# Mutating a minibinder against D,D-heptose 1,7-bisphosphate phosphatase

Target, bacterial D,D-heptose 1,7-bisphosphate phosphatase: MFEDADGTYGHGRPAVFLDRDGVLNVDHGFVSTPERWEWVCDAPAAVAELNALGYLVVVATNQSGIGRGHFSEKDFAGITAWMRERLADHGATVDAVYHCPHHPTEAIGAYRRDCECRKPRPGMLLAAIADLGIDASASYLIGDSGRDIEAAEAAGVTGLHFEGGSLLAFVRENVPRPPL

Starting minibinder, 70 residues: MSEEDLRLAERAARAYVERLRKRYPQVLEYEPVMEGKRYMLYEVTLKDGRRPIFVAISVRDGRVVSIFAY

Backbone model:
């Protein structure tokens, strides 16, 4: 970390981390195809709002359905590309997507492990912070479960618990303007 | 996707993978694996059986508008 010319250190970029299931899409379980995708109310508009505020938007999602054999890495990549295309139709973008395909006991083969990336562990958030130069202390996570909040806290990110309804309304009420 | 959009996506994927190979010599091959309405998904295979990288190339209005890797 370098001290800049005015005696302060440079700061990373503010971000909002989003869970997928229960935050962007309704959690119907193992959602891996467009036919099973249902947007949480106003979710695309909420992402556009976060874009307009100047936040990096990063999806961090547990996807043990991959490790359990319910769908594949290719299926996940496909639904993710589809989701991003739908977001773009609403003028919205996500900057990165991180997923954890593991499960410590119920996954198959190499996917069965006690990994660092499965929430409530912070591994996906820490990876994004390092990869994108994120300022964790200026950043938020929106999640629908306690393990999301626990992962955020472990990464130095403020966790915001979403309980349903309009994601756009939630963002406007709870996510401040980022520092300049 | 139109034939021209597919050629544009392939050109972008090739350029992306060539840049990736310069930084990561374990990159072996890539191939298209799924066609969406306005994107093509490529699977990038790595040495030693490591998990592949997926690259989505999005095309709109005759232009590549996004290259997104997982």

The site centres on a target helix running from E73 to D89. Small residues (A77, G78, T80, A81) occupy its middle, between E73 and K74 at one end and R84, E85 and D89 at the other. A neighbouring target strand contributes A96 and V97.

All structures and outcomes here are computed predictions, not laboratory measurements. Each design mutates the incumbent, the best binder so far.

## Design 1: R38P, F68L, Y70I

Binder loop residue R38 pairs with target E85 and D89, near R86. Binder F68 contacts target R84 and D95 to V97; binder Y70 meets target A77, T80 and the A81 backbone. Does this variant retain, exceed or fall short of the start's predicted binding?

Result: It far exceeds it and becomes the incumbent. P38 gives up the salt bridges, L68 keeps target R84 and V97, and I70 reaches target F76. Smaller side chains may seat the strand better, though no mutation is isolated.

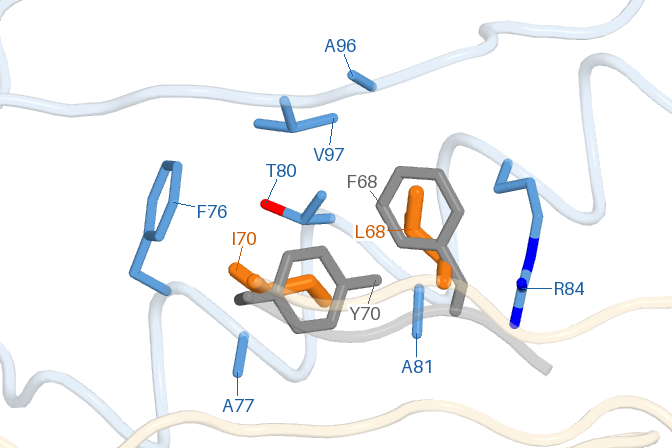
F68L and Y70I near target F76, T80 and V97, with old side chains gray, new ones orange and target residues blue. In every panel, a dashed line is a polar contact in that particular model; the text goes by what most predictions agree on, which may be fewer bonds.

## Design 2: Y39I, I57W, A69V

Binder Y39 lies against target A81, W82 and E85. Binder I57 lacks steady contact, and A69 grazes target V97. What is the predicted verdict?

Result: Strongly detrimental. No reliable complex emerges. Losing the ring at 39 is one plausible cause.

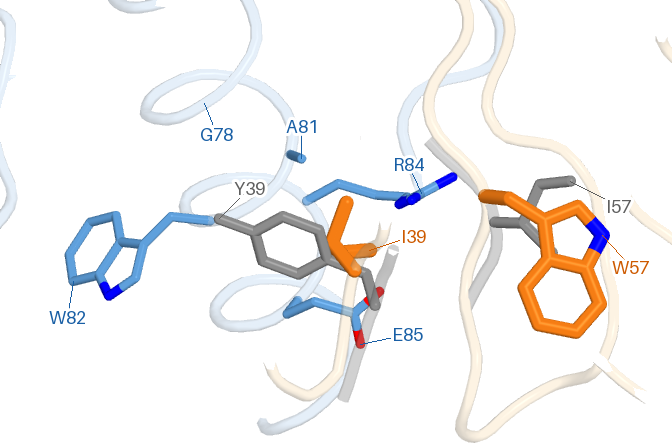
Y39I and I57W, overlaid on the earlier pose, near target A81, W82 and E85.

## Design 3: V33I

V33, on the binder's first strand, rests against target K74. Does V33I reduce predicted binding?

Result: Yes, it reduces it. I33 still meets target K74, but binder M34 loses that contact, and binder Y39 loses its hydrogen bond to the target G78 backbone. The extra bulk may nudge the sheet.

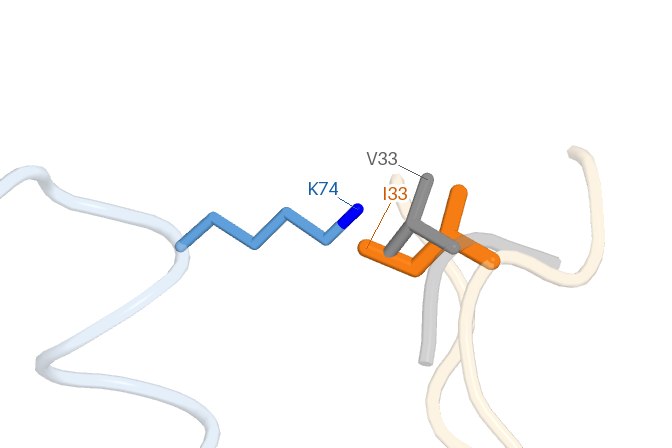
V33I beside target K74.

## Design 4: Y16E, R60K, L68Y

Binder helix residue Y16 has no steady target partner. Binder R60 pairs with target E85 and D89, and L68 contacts target R84 and V97. Claim: this variant is a better predicted binder than the incumbent. Agree or disagree?

Result: Disagree; it is predicted to bind far worse. With no dependable placement, contacts cannot show why.

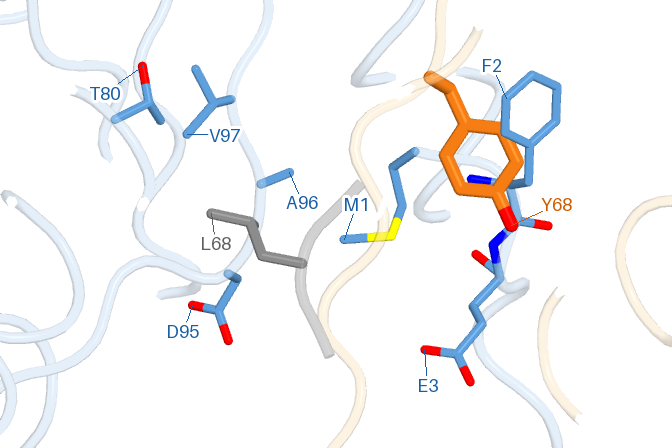
L68Y, overlaid on the earlier pose, near target D95, A96 and V97.

## Design 5: R23M, P38N, F54E

Binder R23, on the helix, lacks steady contact. P38 touches target E85, and F54 covers target E73, K74 and A77. Do these mutations improve predicted recognition?

Result: No, it worsens sharply, and the binder's position is uncertain. Replacing a ring with an acid near target E73 could cost packing and add repulsion, though the other mutations may contribute.

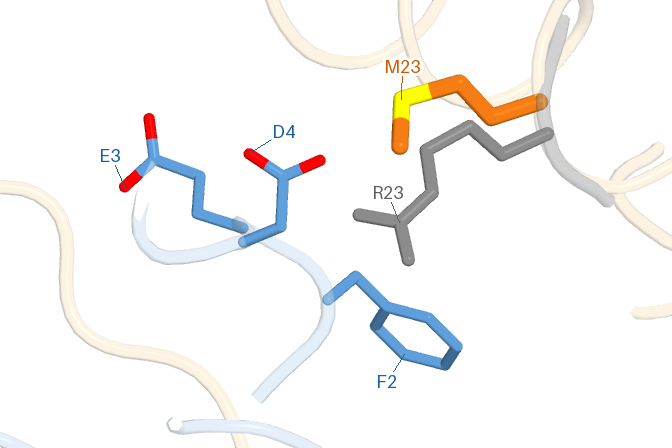
R23M, overlaid on the earlier pose, near target F2, E3 and D4.

## Design 6: V33A, S58T, I70Y

Binder V33 touches target K74, S58 hydrogen-bonds to target E85, and I70 contacts target F76, A77 and T80. Which tag fits the prediction: better, worse or tie?

Result: Worse, by a wide margin. T58 keeps its bond, but A33 hardly reaches target K74. Y70 gains target V97 and the A81 backbone while losing target F76, and binder L68 loses target V97. Poorer packing may outweigh the gains.

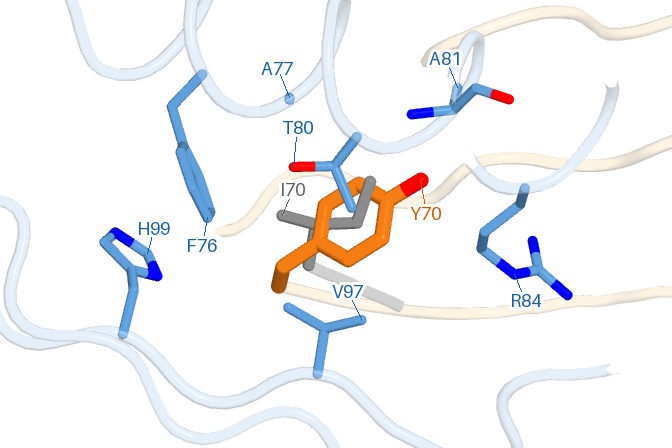
I70Y among target F76, T80, A81 and V97.

## Design 7: A56E

A56, on the binder's third strand, just brushes target A81. Does A56E retain, exceed or fall short of the incumbent's predicted binding?

Result: It falls short. E56 contacts target A81 and forms a salt bridge with target R84, but binder Y39 loses its bond to target G78, and L68 leaves target V97. Accommodating the new pair apparently disturbs existing contacts.

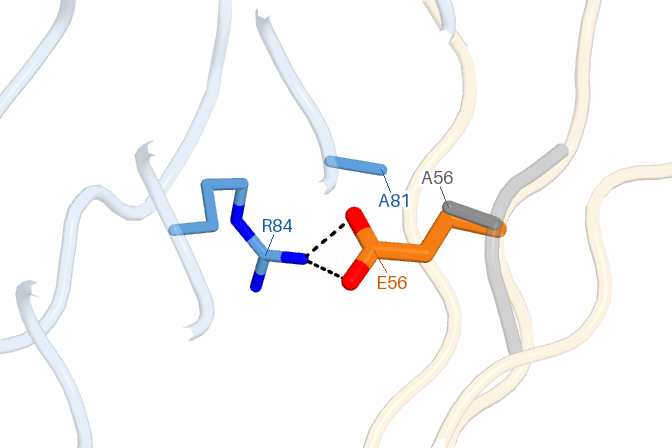
A56E beside target A81 and R84.

## Design 8: I53L, A56W, S66D

On the binder's sheet, I53 has no steady partner, A56 skims target A81, and S66 lightly touches target R84 and E85. What is the predicted verdict?

Result: Strongly detrimental, with no trustworthy arrangement. Tryptophan might crowd the target helix, or aspartate might repel target E85.

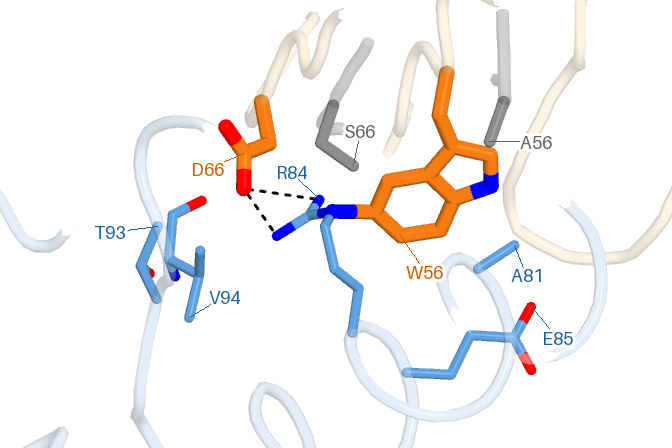
A56W and S66D near target A81, R84 and E85.

## Design 9: Y39F

Binder Y39, on the second strand, covers target A81, W82 and E85 and hydrogen-bonds to the target G78 backbone. Does Y39F reduce predicted binding?

Result: No, it increases it, and F39 joins the incumbent. The ring keeps its packing without the hydrogen bond. Perhaps that bond does not repay the cost of taking the hydroxyl out of water.

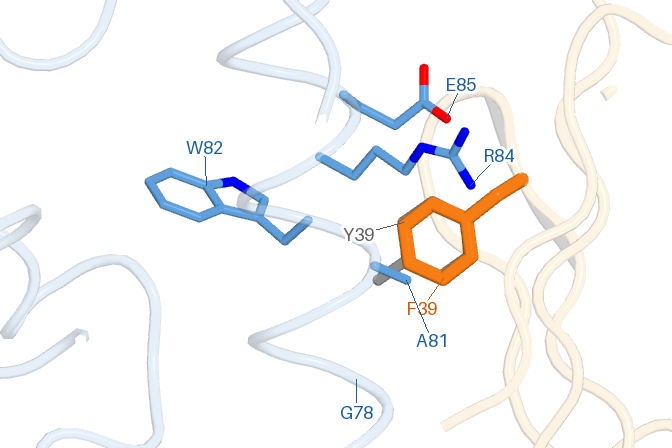
Y39F against target G78, A81, W82 and E85.

## Design 10: D5S, P38R, F39Y

Binder helix residue D5 lacks steady contact, P38 meets target E85, and F39 covers target A81, W82 and E85. Claim: this variant is a better predicted binder than the incumbent. Agree or disagree?

Result: Disagree; modelled binding is far worse, with no reliable complex. Restoring the hydroxyl at 39 probably contributes, but need not explain the whole loss.

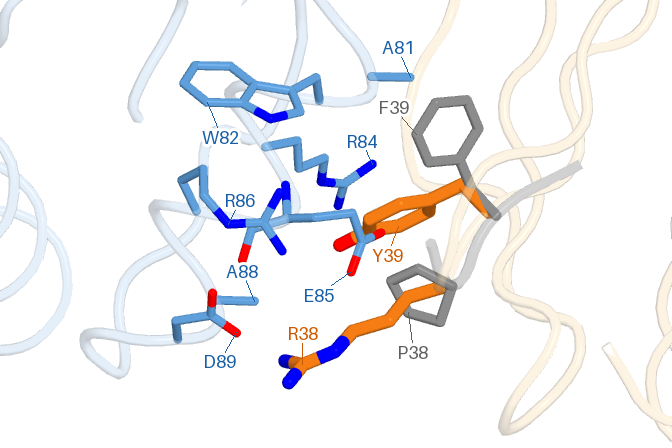
F39Y and P38R, overlaid on the earlier pose, near target W82, E85 and D89.

## Design 11: P38R

Binder P38 sits in a loop against target E85. Does P38R alone improve predicted recognition?

Result: No, it worsens. R38 pairs with target E85 and D89 but approaches the positive target R86, while binder S58 and R60 lose their bonds to target E85. The arginine may be competing for an occupied partner.

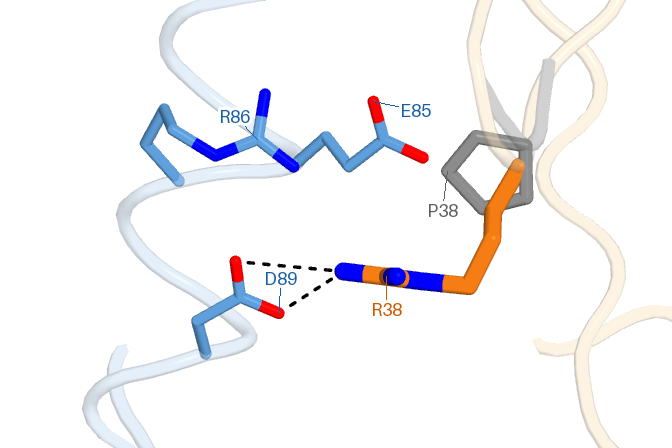
P38R near target E85, R86 and D89.

## Design 12: A56E alongside F39

Binder A56 still only grazes target A81, but the incumbent now carries F39. Which tag fits the prediction for A56E: better, worse or tie?

Result: Worse. E56 again pairs with target R84, but lies near the negative target E85, and binder F39 loses target W82. The salt bridge again seems insufficient to offset its side effects.

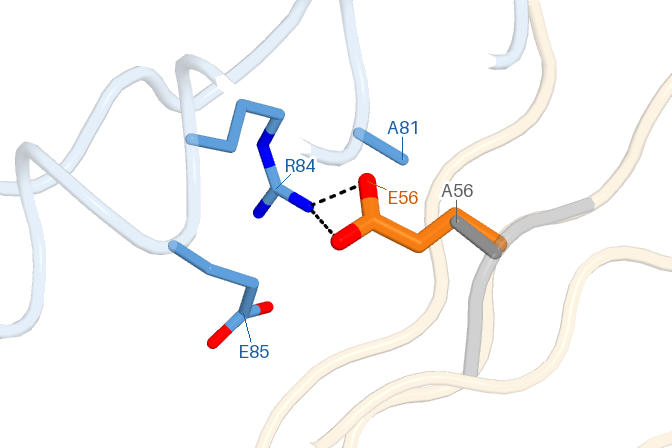
A56E near target A81, R84 and E85.

## Design 13: P38R, A56E, S58V

Binder P38 touches target E85, A56 brushes target A81, and S58 hydrogen-bonds to target E85. Does this variant retain, exceed or fall short of the incumbent's predicted binding?

Result: It exceeds it, and all three mutations carry forward. R38 pairs with target D89 and makes a backbone hydrogen bond to target E85. E56 pairs with target R84, which V58 grazes, while binder R60 lets go of target E85.

P38R and A56E each hurt this same incumbent alone, so their effects depend on context. Removing the serine hydroxyl may let the charges rearrange around target E85, although S58V is not tested alone.

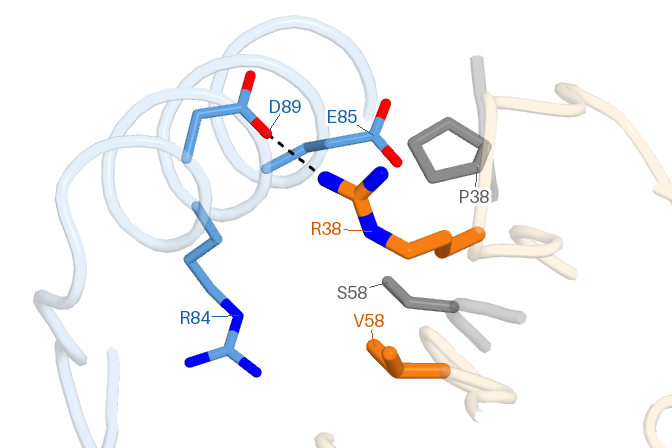
P38R and S58V near target R84, E85 and D89.

## Design 14: R19Y, F39K, I70S

Binder helix residue R19 has no steady partner. F39 contacts target A81 and E85, and I70 contacts target F76, A77 and T80. What is the predicted verdict?

Result: Strongly detrimental. The binder cannot be placed reliably, plausibly because two hydrophobic contact residues turn polar.

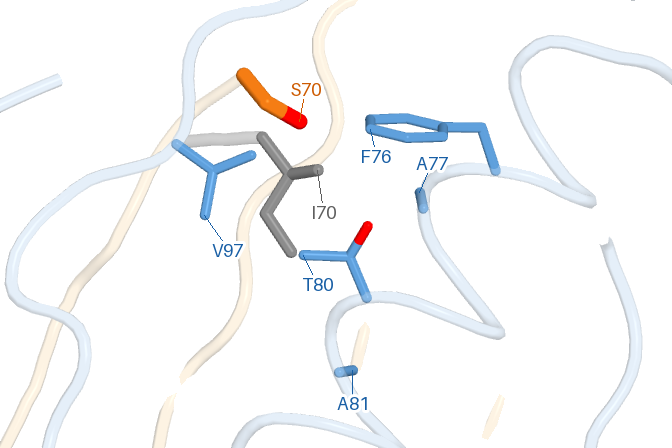
I70S, overlaid on the earlier pose, near target F76, A77 and T80.

## Design 15: M34W, F39L, E56S

Binder M34 rests on target G78, F39 covers target A81 and E85, and E56 pairs with target R84. Do these mutations reduce predicted binding?

Result: Yes, greatly. W34 shifts to target A81, L39 loses target E85, and S56 offers target R84 only a hydrogen bond. Any of these changes could matter.

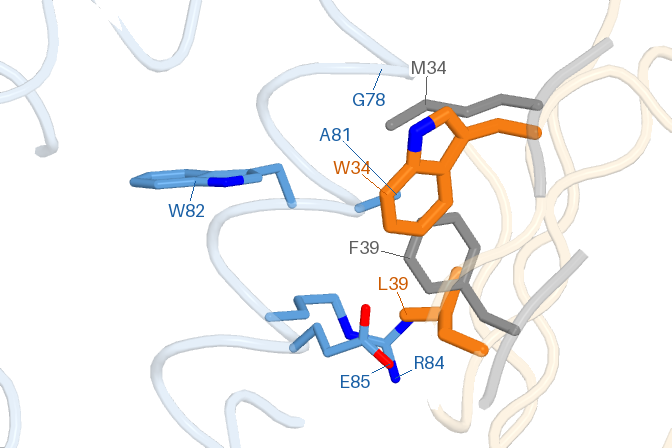
F39L and M34W near target G78, A81 and E85.

## Design 16: Y16I, F39M, E56V

Binder Y16 lacks steady contact, F39 meets target A81 and E85, and E56 engages target A81 and R84. Claim: this variant is a better predicted binder than the incumbent. Agree or disagree?

Result: Disagree; it is expected to bind far worse. Yet M39 keeps the ring's partners, V56 touches target A81, and I16 reaches target F2. Such packing apparently cannot replace the ring, the lost salt bridge to target R84, or both.

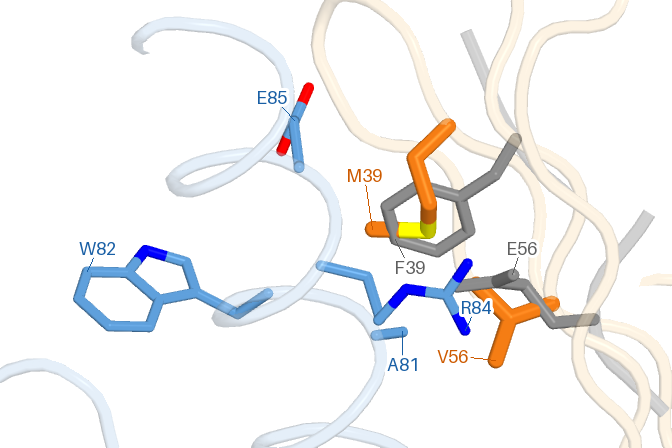
F39M and E56V near target A81, R84 and E85.

## Design 17: M40L

M40, on the binder's second strand, makes no lasting target contact. Does M40L improve predicted recognition?

Result: No; it is essentially unaffected, and the incumbent stays. L40 also lacks steady contact. Side chains alternate along a strand, so this one probably faces away from the target.

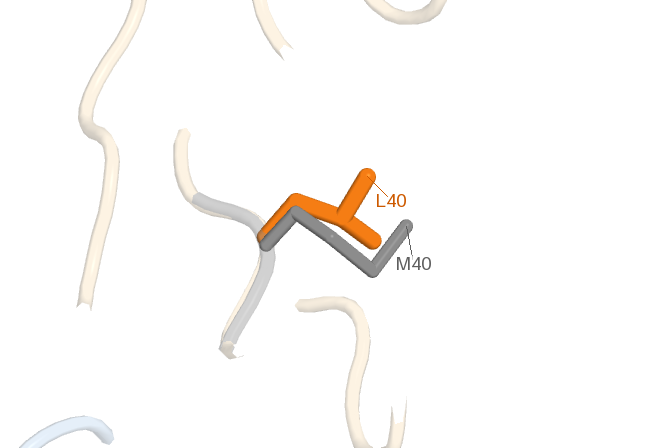
M40L, with no target residue close enough to draw.

## The final design

The best design overall is Design 13, predicted to bind far better than the start. It carries Y39F, A56E, S58V, F68L and Y70I, with R38 restored.

Final sequence: MSEEDLRLAERAARAYVERLRKRYPQVLEYEPVMEGKRFMLYEVTLKDGRRPIFVEIVVRDGRVVSILAI

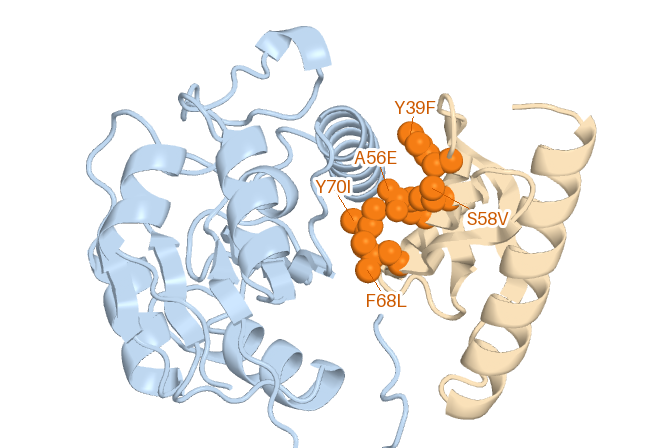
The final complex, with the target pale blue, the binder pale orange and side chains that differ from the start as orange spheres.

## What this target wants from a binder

The predictions favor a hydrophobic sheet laid across the target helix. Binder F39 covers target A81 and E85; phenylalanine beats tyrosine there, and every non-aromatic replacement fares badly, though always alongside other mutations. Valine beats isoleucine at binder position 33. Binder M34, L41 and F54 cover target E73, K74, A77 and G78, while aliphatic L68 and I70 reach target A96 and F76 respectively.

Around this patch, the favored design matches charges: binder R51 with target E73, binder E43 with target K74, binder E56 with target R84, and binder R38 with target D89. Introducing the last two helps only in the combination with V58.

The predictions argue against adding either charge alone near target E85. Less certainly, since the mutations come in groups, they also disfavor polar replacements at binder positions 54 and 70, tryptophan at 56, and aromatic rings at 68 and 70.